# Side-chain substitutions in a minibinder against guanylate kinase

The target was guanylate kinase from Planctomycetota, possibly a single domain of it: MNEKKSQNTNKKGRLIIISGPSGSGKTTICKQLVKNPKVNRSVSFTTREPRDSEKEGVDYCFVKKSEFEKLVEKGKFIEYADYCGSLYGTPIEPIKEAIHNGETFILAIDVRGALKIMEKIHEVTSIFIMTPDDNTLKQRLRKRLTDSEVEIRKRFKQAKEEMKYSKYYDYCVINDKLDDAVKEIEKILNL

The starting design was a 63-residue minibinder: SLFTKEELRKMKKAFLVKLGWMDVRIVEAYEKAGDEEMKQKMSALGERVTKRAIEIVKELIRQ

Computed backbone of the complex, before any changes:
């Protein structure tokens, strides 16, 4: 019999917000954290096309705009927003299930969604992921070979704007070395 | 002091989150309206207000 399931049934779960700009390593950090069986993460809905390495139901729930809009009308998202011409939404029901099951549940979302949720839900631990410096951020953004210099500059400006909001988070974690950043977050969360 | 240190820390978090959310809403409204000048002015104002609010709350907790 699985002791984790028994404990999850008897104890209320907790909600964790993790934000960080594109290039901060937020997604990779979250993938490492969910290796702990007590930790799960939200899978957002998006209207953008999946990238080559992305899997349905793992990285995102990829849906057409019309289906996304029906979910909005039915109130199925705790928050949603437009990013670079695509819609992203955070589903409510997985949050309710995780809290009921006693899980540590991660929302990996942007600053706007995070602040909206934190304003609604006071019992949230929030973590902002930063790069050690601007050059590291720029280099991680340039990793995409198809991006023009103009597009990279735009994404860097967006990332810097997002970092202005790190002061509203409970913790800021610098991702220089992945393993160190993951260990720091596990310590913050008492994992 | 009127509040305990723990109460002030909780109030600081709640207060700062409301300021951050208001800043996001205001900036988005001017962005949707296409008013870049007001967007920049309101963003700068929000940053100044937040900076001042953080300083005040830190001083209150130190007391």

Every structure and binding outcome described here was predicted by computation rather than measured.

## Positions along the binder's two helices

Step 1 combined G20K and V24R on helix 1, and the variant's predicted affinity was similar to that of the starting design. Both substitutions put long, positively charged side chains in place of small, uncharged residues. Neither design could be placed reliably on the target, so there were no contacts to compare, and the starting design stayed.

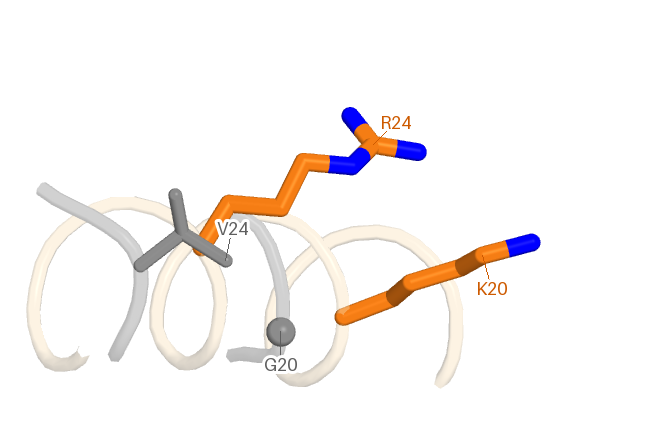
G20K and V24R, with old side chains in gray and new ones in orange; target residues, blue in the close-ups, are too distant to appear here. These views use one predicted model apiece and draw its polar contacts as dashes; a bond that most other predictions lack is treated as absent in the text.

Step 2 paired L19F on helix 1 with S43D on helix 2. Think of the pair as a predicted downgrade to binding. It added an aromatic ring and a negative charge, but the binding mode remained uncertain, and neither substitution could be singled out. Both were dropped.

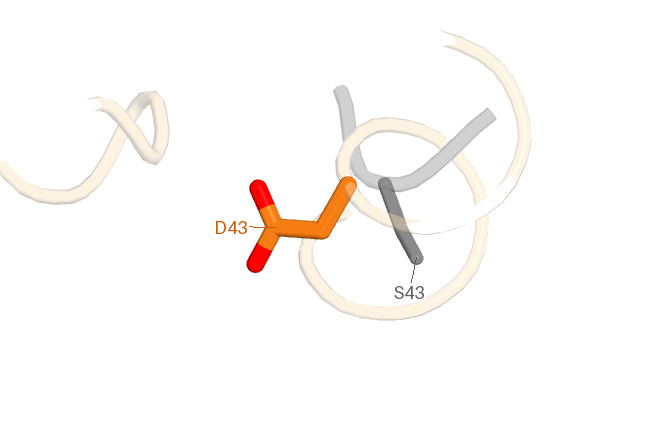
S43D with the two binders overlaid and no target residue near enough to draw.

In step 3, the T50V change within helix 2 decreased the binder's predicted affinity. Valine kept threonine's branched shape while replacing its hydroxyl with a methyl group. With no dependable placement before or after, contacts could not explain the decline, and T50 stayed.

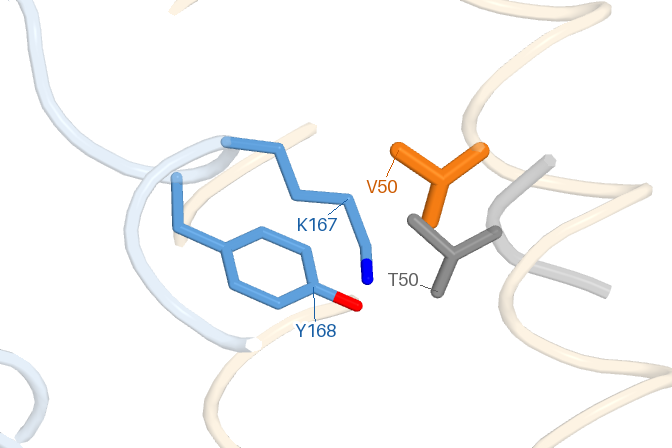
T50V beside target residues K167 and Y168.

The step 4 variant, D23K on helix 1, had about the same computed affinity as the starting design. Reversing the charge here left the binder's position on the target as unsettled as before, so the substitution was not kept.

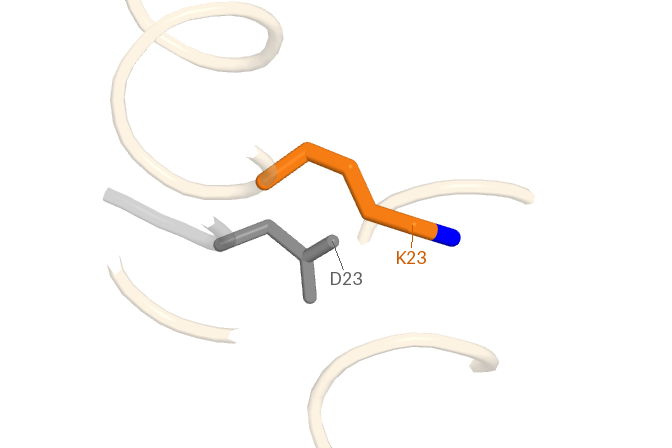
D23K in an overlay of the binders, with no target residue in range.

Step 5 made W21E on helix 1 and I54W on helix 2, which together amounted to a downgrade in modelled binding. One helix traded a large aromatic side chain for an acid while the other gained bulk. Neither complex was trustworthy enough to show which mattered, and both substitutions were discarded.

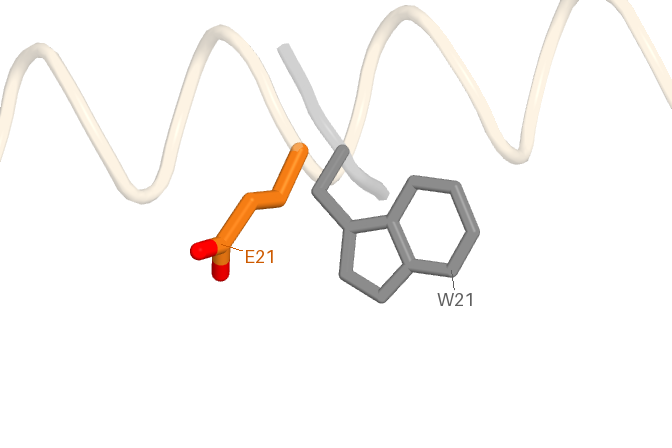
W21E in the overlaid binders, with no target residue close enough to show.

In step 6, G20W within helix 1 lowered the expected affinity. Going from the smallest residue to the largest offered much more hydrophobic surface, yet still produced no well-defined complex. The starting sequence remained the best design so far.

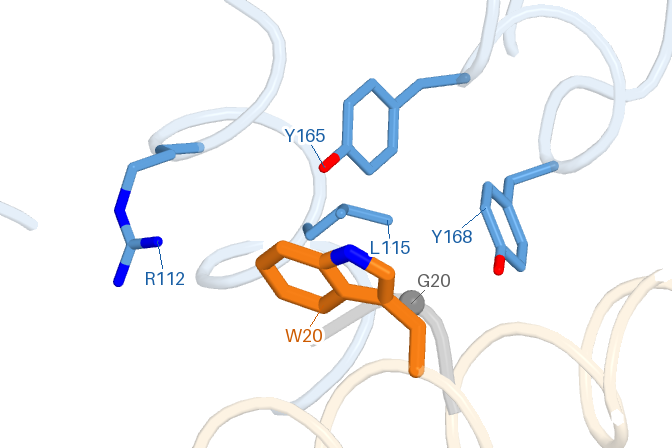
G20W with target residues R112, L115, Y165 and Y168.

## The target helix from E161 to Y168

The step 7 variant, S43F on helix 2, had far higher predicted affinity than the starting design. Where the serine version had no reliable placement, binder F43 now lay against target E161, K164 and Y165. The ring probably suited this patch because tyrosine and the carbon stems of glutamate and lysine offer a nonpolar surface, despite their polar tips. S43F was carried forward.

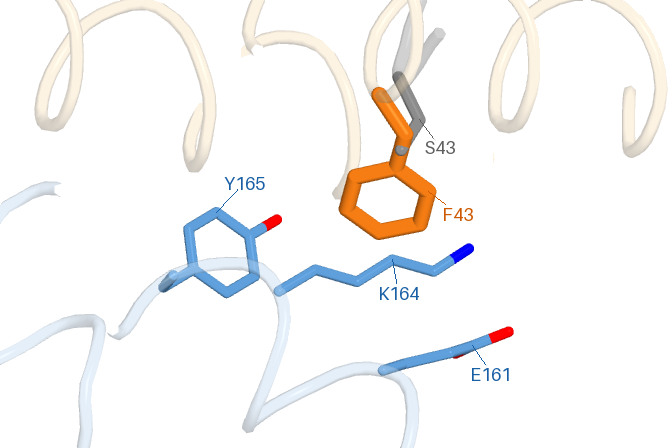
S43F in an overlay of the binders, with target E161, K164 and Y165.

Step 8 added G46A, about a turn further along helix 2. Think of it as an upgrade to predicted binding. Both glycine and alanine only grazed target K167 and Y168, so the contacts did not account for the gain. Alanine favors helices more than glycine does and may have steadied the segment carrying F43. It joined the best design so far.

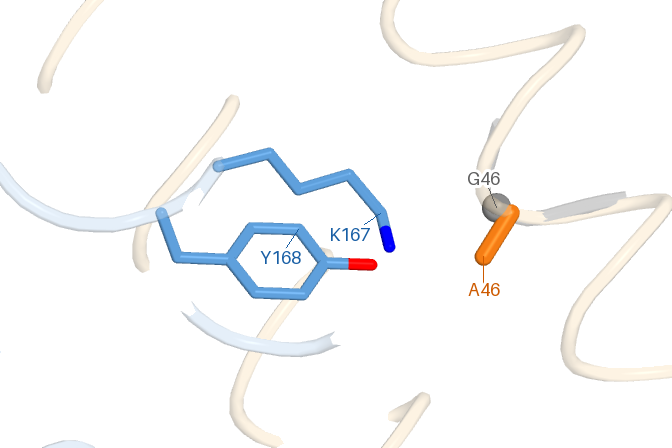
G46A next to target K167 and Y168.

Within helix 1, the L19P change of step 9 sharply decreased the computed affinity. Binder L19 had rested against target Y168, whereas the proline variant had no dependable binding mode. Proline lacks the backbone NH needed for helical hydrogen bonding, so it likely distorted the helix as well as removing that contact. L19 stayed.

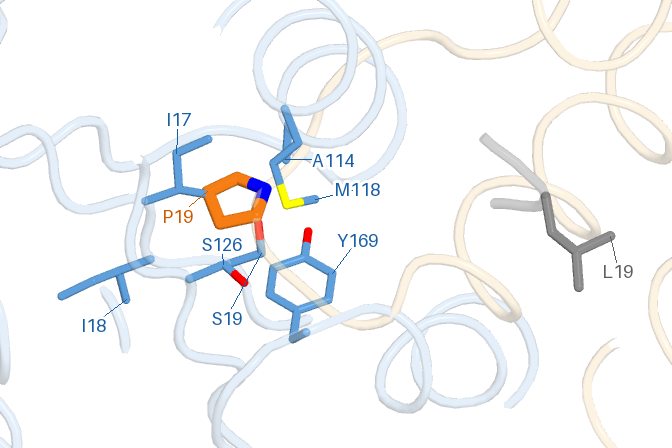
L19P laid onto the earlier complex, with target residues including I17, I18, S19, A114, M118 and Y169.

## The target's V111 to H122 stretch and the interface margins

The step 10 variant carried A14I and V24Y, both on helix 1, and its predicted affinity was higher than that of the best design so far. Binder A14 had made no consistent contact, but I14 reached target H122. Binder Y24 kept valine's contacts with target R112, L115 and Y165 and extended to V111. Both larger side chains plausibly filled open space, though their contributions were not separated.

Elsewhere, binder K13 gained a hydrogen bond to the backbone of target H122, and binder K18 and T50 settled against target E119 and Y168, respectively. Packing was lost between binder D23 and target Y165, and between binder E28 and target R112. Both substitutions were carried forward.

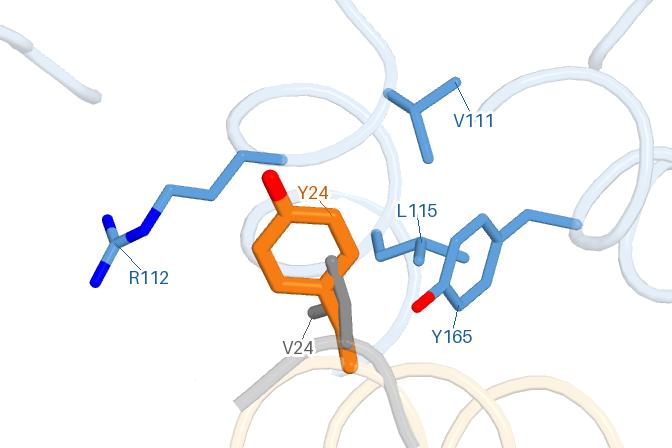
V24Y among target V111, R112, L115 and Y165.

Step 11 tried V57F near the end of helix 2, a neutral substitution for predicted binding. Neither side chain touched the target consistently, which probably left the ring nothing to contribute. Around target Y168, binder L19 and D23 lost their packing and T50 switched from packing to a hydrogen bond, while binder E28 again leaned on target R112. V57 was retained.

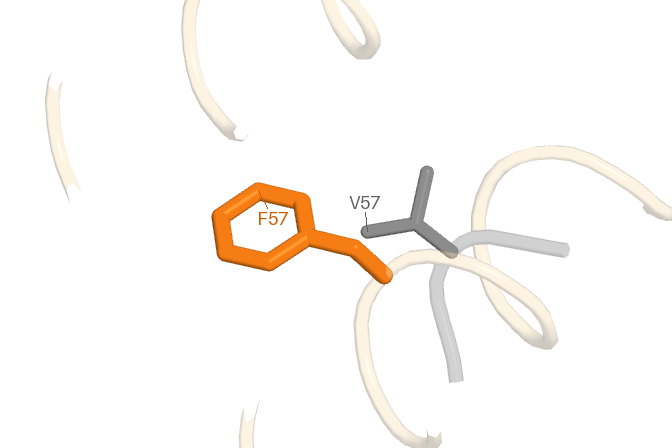
V57F, with no target residue close enough to be drawn.

In step 12, the D23F change within helix 1 left the modelled affinity essentially unaltered. Binder D23 had both hydrogen-bonded to and packed against target Y168, while F23 merely brushed Y165 and Y168. Binder K13, K18 and L19 also lost contacts with target H122, E119 and Y168, respectively. New packing of binder E28 against target R112 and a hydrogen bond from binder T50 to target Y168 may have compensated. D23 stayed.

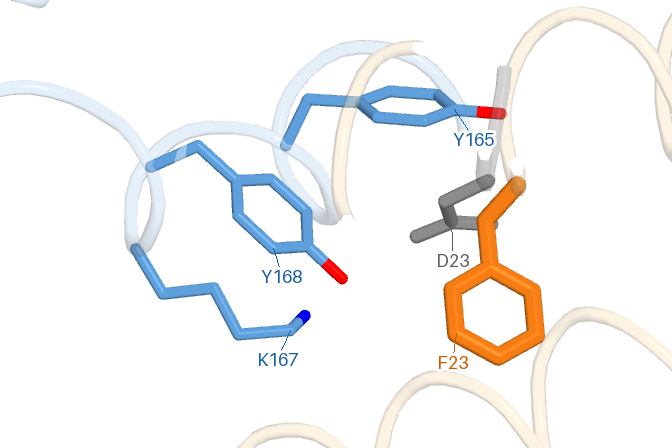
D23F alongside target Y165, K167 and Y168.

## The aromatic patch and its charged rim

The step 13 variant, K13L on helix 1 with F43W on helix 2, had far lower predicted affinity than the best design so far. Binder K13 had hydrogen-bonded to the backbone of target loop residues H122 and V124 and lain against D170 in a salt bridge. Binder F43 had covered target E161, K164 and Y165. The variant sat differently on the target, and neither new residue held a steady contact. Leucine could not replace lysine's polar interactions, but this step alone could not divide the blame. Neither substitution was kept.

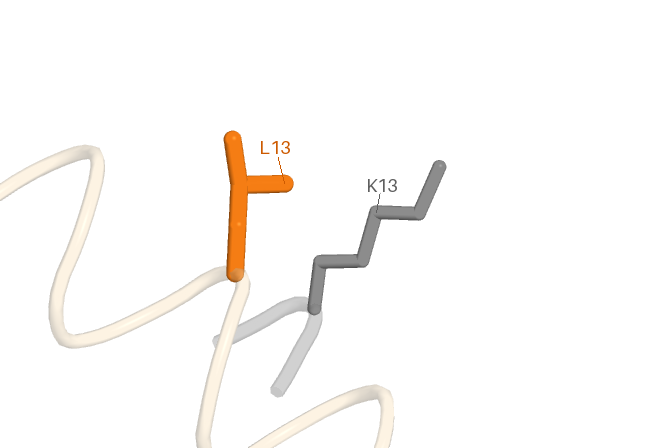
K13L with the binders superimposed and no target residue within drawing distance.

Step 14 was A46L on helix 2, best read as a downgrade to expected binding. Alanine had lightly touched target K167 and Y168, while leucine made no lasting contact. Binder E47 lost its salt bridge to target K167, and binder K13 its hydrogen bond to target H122, although binder E28 and Q40 gained contacts with target R112 and E161, respectively. Since alanine had also outranked glycine, the position seemed to suit a small, helix-favoring residue. A46 stayed.

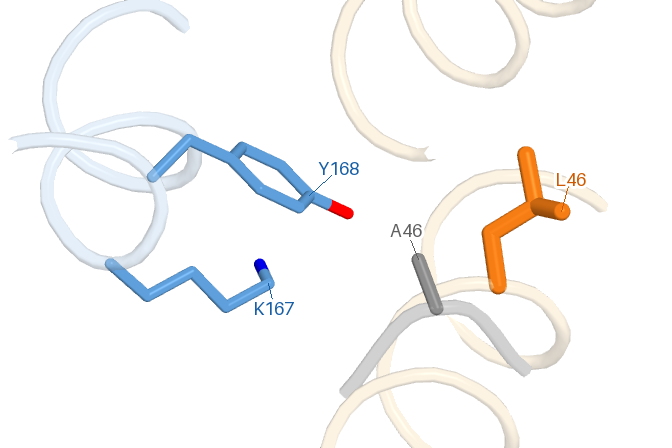
A46L near target K167 and Y168.

In step 15, L16D within helix 1 and E36D within helix 2 greatly decreased the predicted affinity. Binder L16 had skimmed target Y168, and binder E36 had sat near the like charge of target E161. Afterwards, the binder could not be positioned with confidence. Aspartate is a poor helix former, and at position 16 it also replaced a hydrophobic side chain with a charge, so the fold may have suffered from either change. Both were dropped.

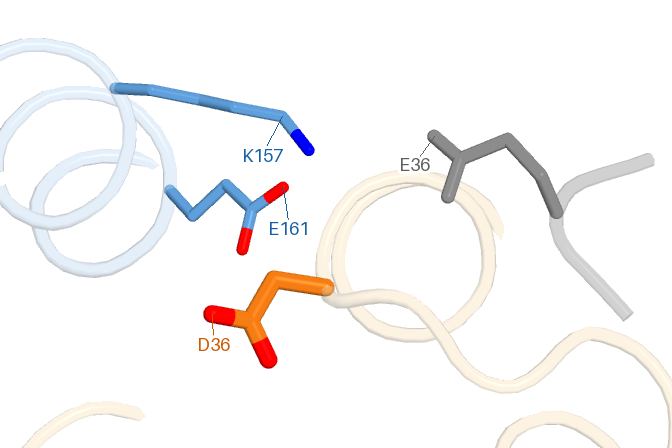
E36D laid onto the earlier complex, with target K157 and E161.

The step 16 variant carried F43W alone, and its computed affinity was lower than that of the best design so far. Tryptophan still lay against target K164 and Y165 but lost phenylalanine's contact with E161, suggesting that the larger ring fitted less well. Binder E36 and K39 no longer sat near the like charges of target E161 and K157, but this evidently did not compensate. The milder decline implied that K13L had added to the loss in step 13. F43 stayed.

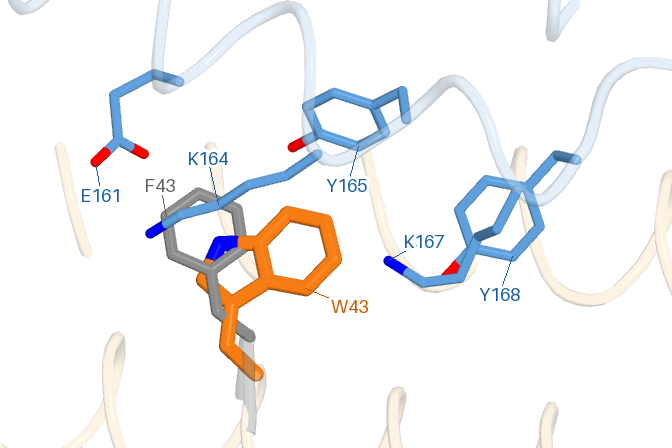
F43W with target E161, K164, Y165, K167 and Y168.

Step 17 joined D23L on helix 1 with K39W on helix 2. Think of this pair as a large downgrade to predicted binding. Binder D23 had hydrogen-bonded to target Y168, and binder K39 had formed a salt bridge with target E161 despite lying near the positive K157. The variant had no credible placement. The tolerance of D23F cast some suspicion on K39W, but leucine need not behave like phenylalanine, so the cause stayed open. Both were discarded.

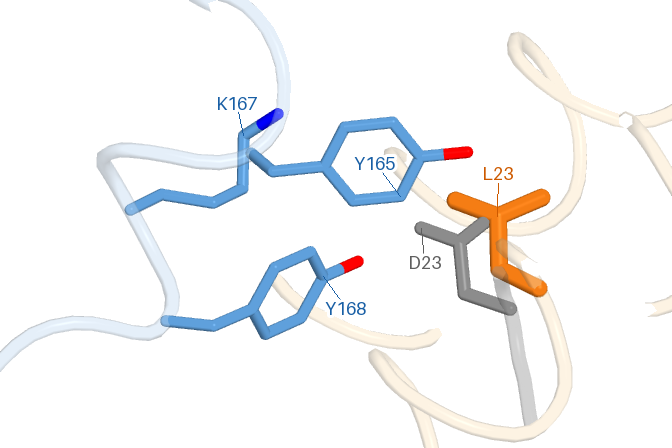
D23L beside target Y165, K167 and Y168.

In step 18, Y24F within helix 1 and A46L within helix 2 strongly decreased the modelled affinity. Binder F24 touched the same target residues as tyrosine had (V111, R112, L115 and Y165), while L46 grazed only K167 and no longer Y168. Binder K13 lost its hydrogen bond to target H122, and binder K18 its packing against target E119, despite new contacts from binder E28, Q40 and T50. A46L alone had cost less, which suggested that the tyrosine hydroxyl mattered, at least in this background, although the contacts at position 24 did not show why. Neither substitution was kept.

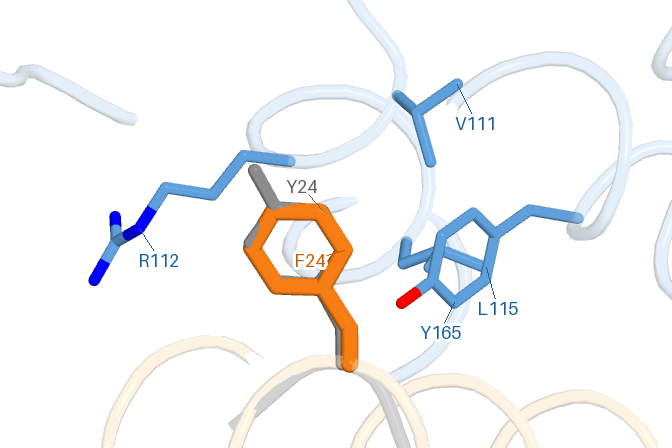
Y24F among target V111, R112, L115 and Y165.

## The whole interface

The best design overall carried A14I, V24Y, S43F and G46A. It had a confidently modelled interface and far better predicted binding than the starting design.

Its sequence was: SLFTKEELRKMKKIFLVKLGWMDYRIVEAYEKAGDEEMKQKMFALAERVTKRAIEIVKELIRQ

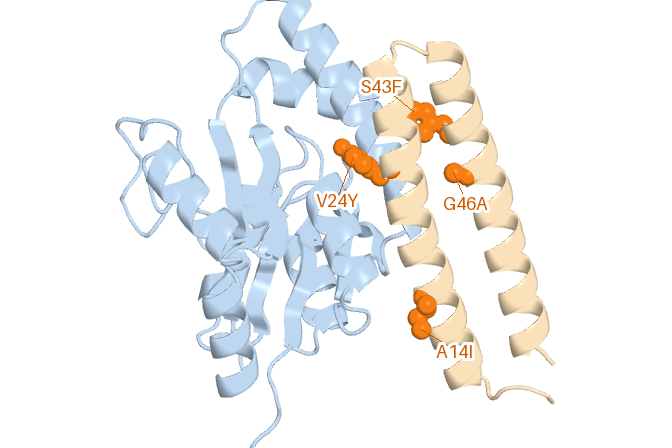
The final complex, with the target in pale blue, the binder in pale orange and the side chains that differ from the start as orange spheres.

The predictions favored, above all, phenylalanine at binder position 43, lying against target E161, K164 and Y165. Serine fared far worse there, and tryptophan also fell short. Nearby, position 46 did best with alanine. On helix 1, they favored I14 and Y24 as a pair, with the branched hydrophobic side chain against target H122 and the tyrosine against V111, R112, L115 and Y165.

Further packing in the model came from binder V17 against target M118 and E119, binder W21 against target R112, L115, K116 and E119, and binder L19, D23 and T50 around target Y168. At the rim, the favored design matched charges. Binder K13, K18 and K39 paired with target D170, E119 and E161, while binder E28 and E47 paired with target R112 and K167. Binder K13 also held the target's loop backbone at H122 and V124.

The predictions argued against proline at binder position 19 and against extra bulk at 43 or 46. They also disfavored the pairs that replaced K13 or K39 with a hydrophobic residue or put aspartate at 16 and 36. Phenylalanine at 23 or 57 brought no predicted gain, so an added ring appeared useful only where the target offered a surface that fitted it.